# Mutating a minibinder against phosphatidylethanolamine-binding protein

The target was phosphatidylethanolamine-binding protein from Pancrustacea.

Target sequence: MEKHEVVPDVVPVAPAEVAKVTYPSGAIVSEGNVLTPTQVKDVPKVEWNAESSAFYTLCMTDPDAPSRKEPTYREWHHWLVGNIPGADVSKGETLSAYVGSGPPEGTGLHRYVFLVYKQNGKLSFDEPRLTNTSGDNRGGFAIRKFAEKYNLGNPIAGNLYQAEWDDYVPLLYKQLGA

Starting binder sequence: ETLLEKLERIKNSDSMEDIMKANRLSYVLLEEIDPDTEAGKEAYRLMREMNRAMAKGDLEGIRKYARELIDVLQRINQ

Modelled complex:
Amino acid sequence: MEKHEVVPDVVPVAPAEVAKVTYPSGAIVSEGNVLTPTQVKDVPKVEWNAESSAFYTLCMTDPDAPSRKEPTYREWHHWLVGNIPGADVSKGETLSAYVGSGPPEGTGLHRYVFLVYKQNGKLSFDEPRLTNTSGDNRGGFAIRKFAEKYNLGNPIAGNLYQAEWDDYVPLLYKQLGA
Amino acid sequence: ETLLEKLERIKNSDSMEDIMKANRLSYVLLEEIDPDTEAGKEAYRLMREMNRAMAKGDLEGIRKYARELIDVLQRINQ
């Protein structure tokens, strides 16, 4: 997290635990390694040391929109799931459906940051519900403000990868209805 | 609403959301264009300029190249 400046760019404090993030392609997220949009196109498995009676919030976000050099539209969030019961992300309440990496061509490597928060109980989320067939309302997001709004505290687990444009990205743009 | 109509609707927007959407729409539209025609070559050149502007955070440049690209795409579709 600190090596790649996720602290302070995204969160004020680094999570103590590294979340295990594995993709159907076989790609494994490893604290800032470079993956391709093709490798991360499908929803990953995310694992952490979850308490079976607790609820969690998971966020995947890109602070480097439109580029890391000039992040004037920080952040573009890719996945947001609340009220996750224990370790099973698939049983959570999806606020923003998973969208893989789609960094614009020529903008270099973008960071894709996973953050897990432990909730103080089940929450009622007053957020738009975003599908994976539109990019609307994904940008200008601030995970810090979201966490503050719902009293999520600091993240308890996290991980990240970096990616730049590949030939899959236009297919993702078609999926989003551009 | 077609993708070109959608791009037309947002071409003059000051919204960073719409500017980034214009970049995405342009990619999808260009995949249908023959890159070996003069209009296709011009369209791909404009996309490269838009990408350079995007990387620099040059919002006025992004808008300019998006509008020019729309004009080329409209000529191709006529």

All structures and binding effects described here were computed rather than measured.

Mutant 1 combined K21S, R24L, A55E and K56F. Binder K21 had formed a salt bridge with target D136, and R24 had rested on target Y173 and A178. A55 had touched target T107 and hydrogen-bonded through its backbone to S67, while K56 had grazed target E70. These mutations were predicted to make the binder far less potent at binding than the starting design. No reliable complex emerged. Losing the salt bridge and crowding the site of a small alanine could both have contributed.

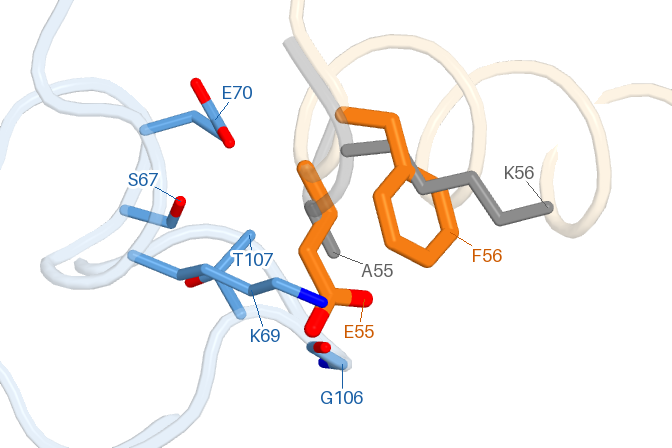
A55E and K56F laid onto the earlier pose near target S67, E70 and T107, with old side chains gray, new ones orange and target residues blue. The close-ups each come from a single predicted structure, whose polar contacts are dashed; a bond that most other predictions lack is treated as absent in the text.

Mutant 2 carried L3Q and E17S. Binder L3 had brushed target G177. E17 had lain against target Y73 and hydrogen-bonded to the N137 backbone, close to the like-charged D136. Predicted binding was diminished. S17 kept Y73 but lost the hydrogen bond, Q3 made no lasting contact, and binder M16 left target P66. Serine was probably too short to reach N137, which may have outweighed any relief from charge repulsion.

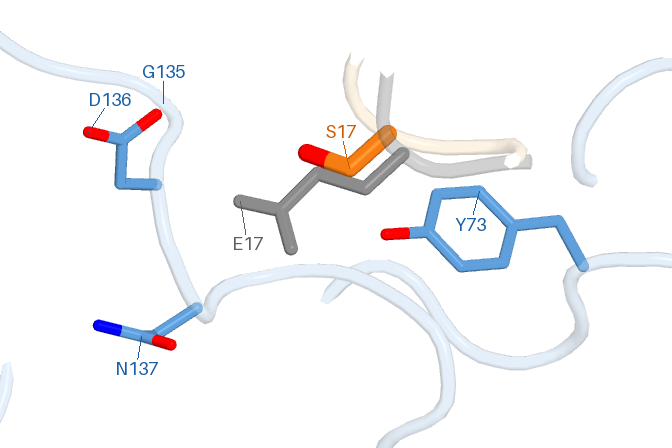
E17S beside target Y73, D136 and N137.

Mutant 3 joined E17S with L25F, V28Q and K56N. Besides the E17 and K56 contacts above, binder L25 had touched target A178, and V28 had sat against target Y173 and K174. The prediction classed this mutant as strongly affinity-reducing. The binder shifted: F25 and Q28 found no steady partners, S17 only skimmed Y73, and binder Y27 lost its packing against target E105 and W165. N56 gained a hydrogen bond to target K69, apparently too little to offset the disrupted packing along helix 2.

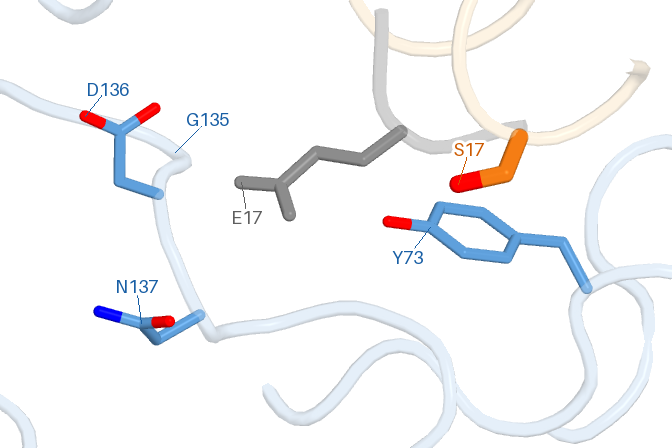
E17S near target Y73, G135, D136 and N137.

Mutant 4 paired M20I with E32S. Binder M20 had nestled against target P66 and Y73, whereas E32 had no steady partner. Together, the mutations weakened modelled binding. I20 retained Y73 alone, binder M16 also lost P66, and S32 stayed out of contact. Shorter, branched isoleucine probably could not span both rings as flexible methionine had.

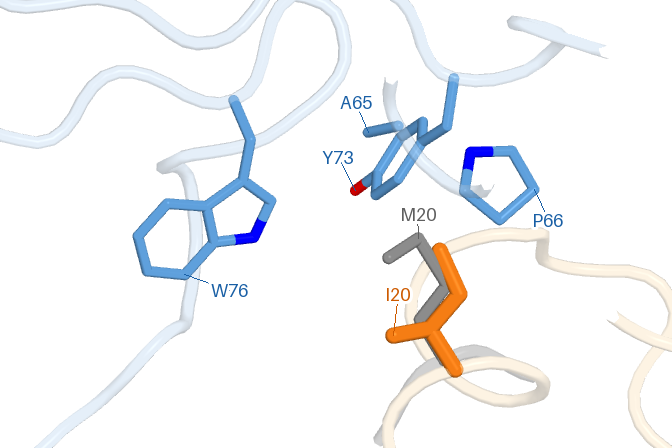
M20I near target P66, Y73 and W76.

Mutant 5 introduced M16F and K56R. Binder M16 had leaned on target P66 and Y73, and K56 had just reached target E70. The expectation from the model was weaker binding. F16 kept both partners, but binder E17 and M20 lost their packing against Y73, and R56 made no stable contact. The rigid phenyl ring may have held its place at its neighbours' expense.

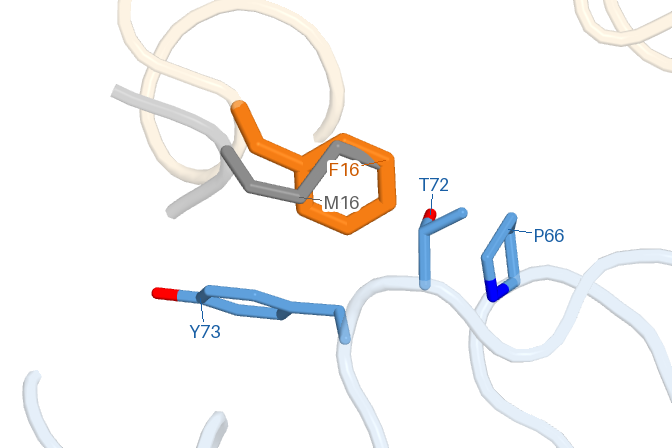
M16F beside target P66, T72 and Y73.

Mutant 6 contained E17I and V28I. Binder E17 had engaged target Y73 and N137, and V28 had met target Y173 and K174. The pair was predicted to make the binder much less potent at binding. The model gave no trustworthy pose to explain why, although an isoleucine side chain could not have supplied the hydrogen bond to N137.

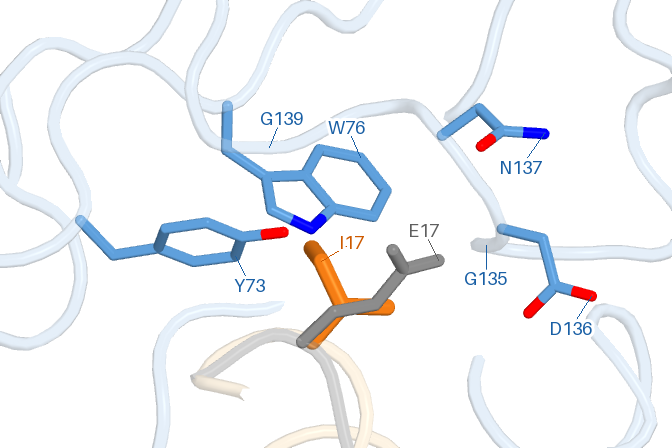
E17I laid onto the earlier pose near target Y73, D136 and N137.

Mutant 7 brought together E17M, L25F, V28L and K56F. The original residues had contacted target Y73 and N137, A178, Y173 and K174, and marginally E70, respectively. Computed binding was greatly diminished, and the binder's placement was uncertain. Larger side chains at 25 and 28 may have fitted poorly against the target's C-terminal segment, but the accompanying mutations prevented a firm conclusion.

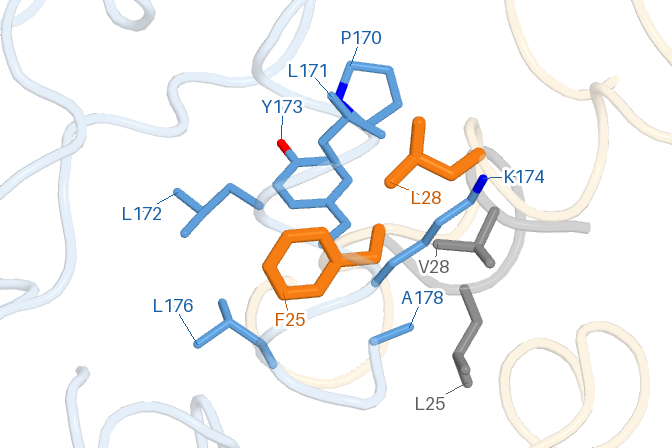
V28L and L25F laid onto the earlier pose near target Y173, K174 and A178.

Mutant 8 carried Y27W and A55G. Binder Y27 had hydrogen-bonded to target E105 and pressed against E105, W165 and Y173, while A55 had contacted target S67 and T107. This mutant was classed as strongly affinity-reducing in the prediction. W27 lost W165 and the hydrogen bond, G55 kept S67 but lost T107, and binder K6 released target G177. New hydrogen bonds from binder E17 to target Y73 and binder N51 to the target E105 backbone did not compensate. Tryptophan may have been too bulky, while glycine removed a packing methyl group and tends to destabilize helices.

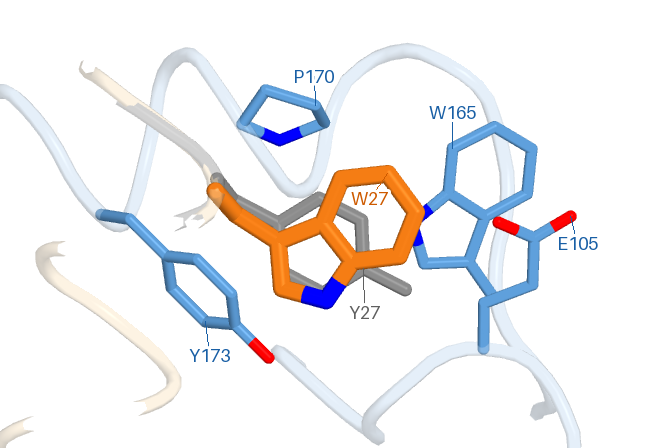
Y27W among target E105, W165, P170 and Y173.

Mutant 9 combined L3F, R24E, L25T and E31H. Binder L3 had skimmed target G177, R24 had rested on target Y173 and A178, L25 had also touched A178, and E31 had formed a salt bridge with target K174. These mutations sharply weakened predicted binding, leaving no dependable pose. Reversing the charge at 24, on a surface that included the acidic target D136, was one plausible cause.

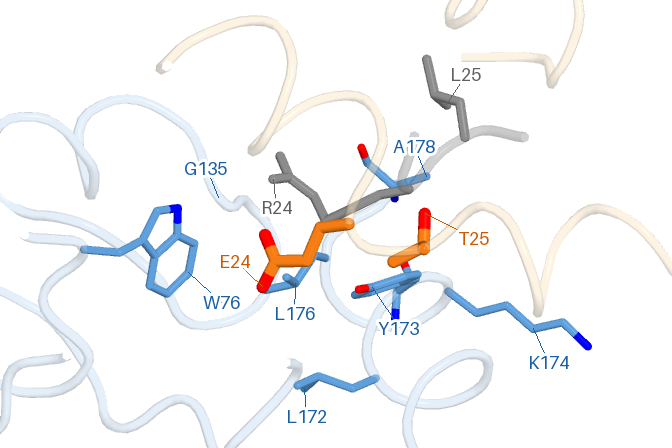
R24E and L25T laid onto the earlier pose near target Y173, L176 and A178.

Mutant 10 introduced K6Y, E17Y, E31M and A55N. Binder K6 had hydrogen-bonded to the target G177 backbone. E17 had engaged target Y73 and N137, E31 had paired with target K174, and A55 had met target S67 and T107. The model suggested much weaker binding and could not place the binder with confidence. With several polar interactions at stake together, no single mutation could be blamed.

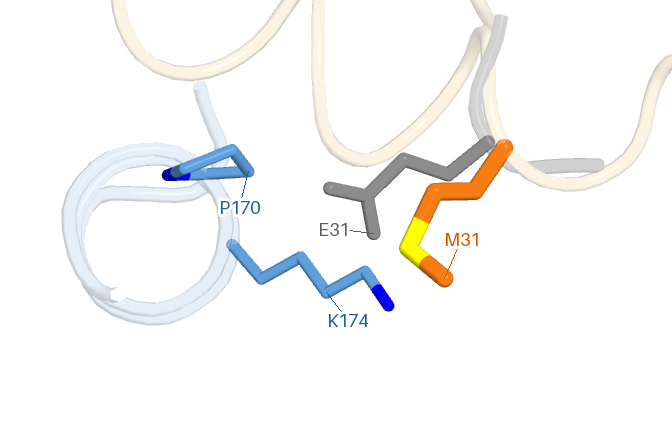
E31M laid onto the earlier pose near target P170 and K174.

Mutant 11 contained L3V, E17R, E31P and A55L. The replaced residues had touched target G177 lightly, Y73 and N137, K174, and S67 and T107, respectively. The set was predicted to render the binder far less potent at binding than the starting design, still the best design so far. No convincing complex resulted. Proline may have distorted helix 2, and leucine may have crowded the target loop around T107.

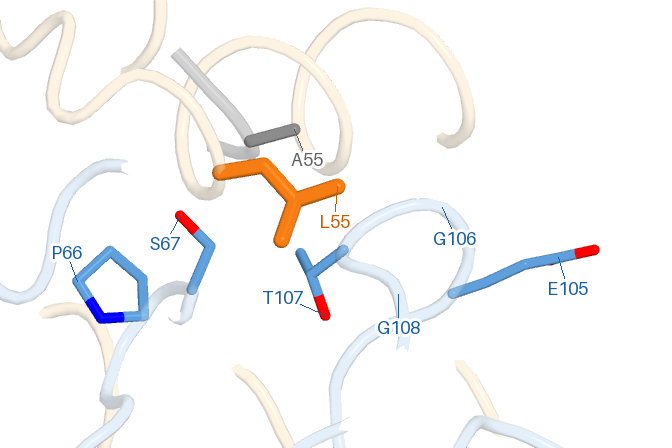
A55L laid onto the earlier pose near target S67, G106 and T107.

Mutant 12 paired L3H with E31M. Binder L3 had grazed target G177, and E31 had made the salt bridge to target K174. Predicted binding was enhanced, and both mutations were carried forward. H3 remained at the fringe, while M31 settled against target P170 and L171. Nonpolar packing was probably worth more than the salt bridge, since exposed ion pairs compete with water. E31M was never tested alone, however, and had accompanied a loss in mutant 10.

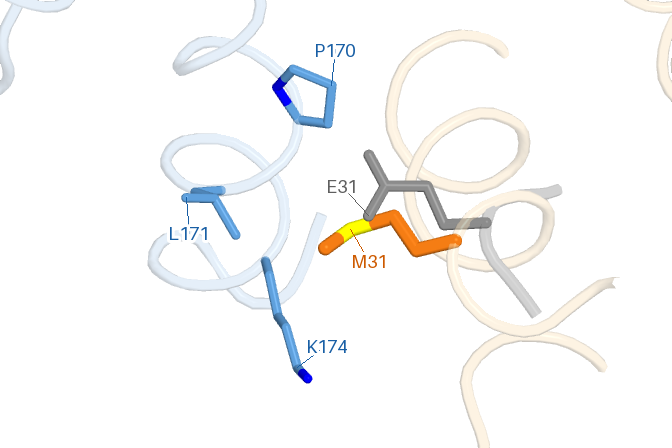
E31M beside target P170, L171 and K174.

Mutant 13 added S26A, Y27T, L30M and A39L to mutant 12. There, binder Y27 had hydrogen-bonded to target E105 and lain against W165, P170 and Y173. The other replaced residues had no steady target contact. The prediction classed the set as affinity-enhancing, and it became the best design so far. T27 kept only P170 and Y173, while A26, M30 and L39 stayed off the target. Binder A55 regained target S67 and T107, although M31 lost target L171 and binder N51 lost a hydrogen bond to E105. A smaller residue at 27 may have let the binder seat better, or the other mutations may have steadied its helices. The contacts did not settle which.

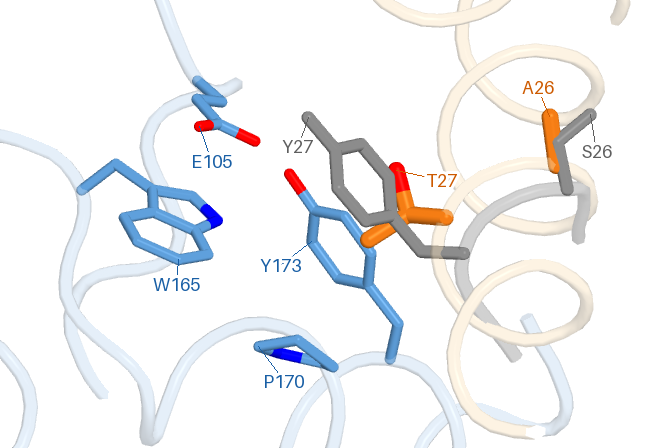
Y27T and S26A near target E105, W165, P170 and Y173.

Mutant 14 added M16E, E17I, A55R and K56E to mutant 13. Binder M16 had touched target Y73, E17 had hydrogen-bonded to target N137, A55 had contacted target S67 and T107, and K56 had brushed target E70. These mutations greatly weakened computed binding, and no reliable pose remained. Possible causes included placing charges at the packing positions 16 and 55 and bringing another acid near E70.

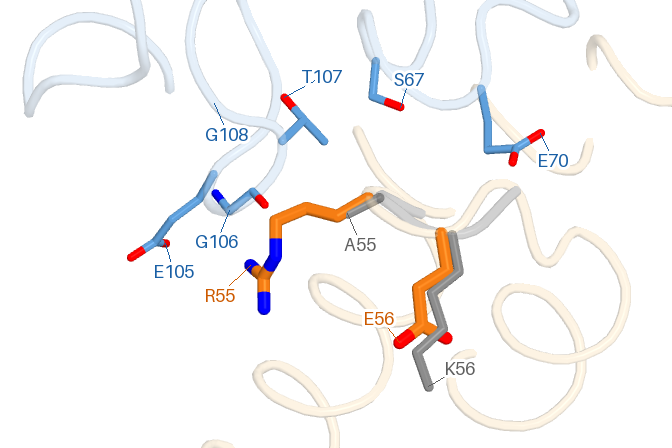
A55R and K56E laid onto the earlier pose near target S67, E70 and T107.

Mutant 15 added R24K and N51R to mutant 13. Binder R24 had lain against target Y173 and A178 and hydrogen-bonded to the A178 backbone, while N51 had rested on target E105. Much weaker binding was expected from the model, which found no credible pose. Lysine kept the charge but lacked arginine's flat, hydrogen-bonding guanidinium group, and R51 may have been too large for its site.

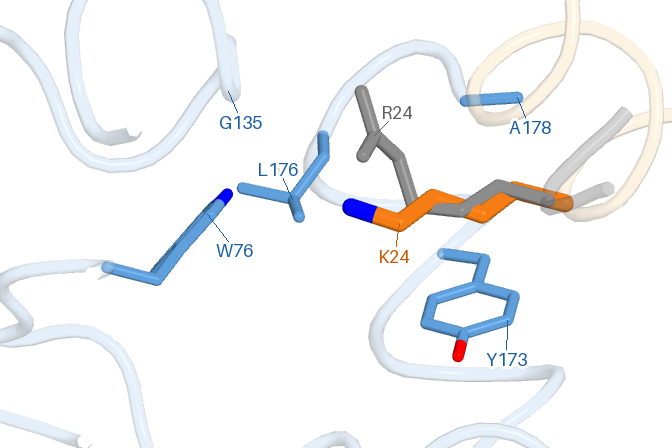
R24K laid onto the earlier pose near target W76, Y173 and A178.

The best design overall was mutant 13, carrying L3H, S26A, Y27T, L30M, E31M and A39L. Its interface was modelled with confidence, and its predicted binding was far better than that of the starting design.

Final binder sequence: ETHLEKLERIKNSDSMEDIMKANRLATVLMMEIDPDTELGKEAYRLMREMNRAMAKGDLEGIRKYARELIDVLQRINQ

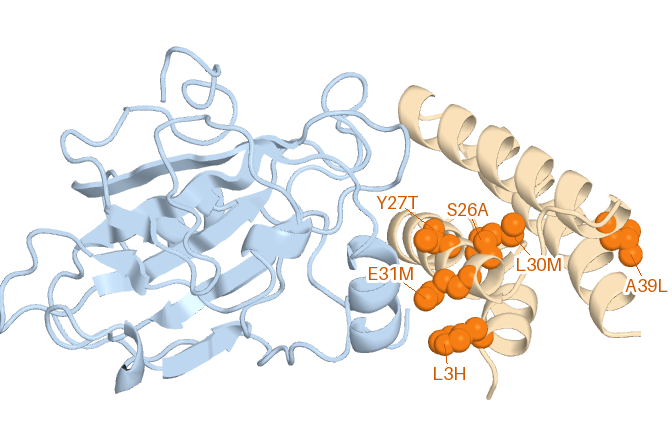
The final complex, with the target pale blue, the binder pale orange and side chains that differ from the start shown as orange spheres.

For this target, the predictions favored an interface carried mainly by binder helix 2. Flexible methionines at 16 and 20 covered target Y73, with M20 also reaching P66. Compact residues at 25, 27 and 28 and methionine at 31 lined the target stretch from P170 to A178. The favored polar anchors were binder K6 to target G177, E17 to N137, K21 to D136 and R24 to A178. On helix 3, N51 met target E105, M54 lay against P66, P104 and T107, and a small alanine at 55 fitted beside S67 and T107.

The predictions disfavored mutants that replaced E17, R24 or A55, enlarged positions 25, 27 or 28, or exchanged the methionines at 16 and 20. Because every mutation came with others, these preferences remain inferences about individual positions.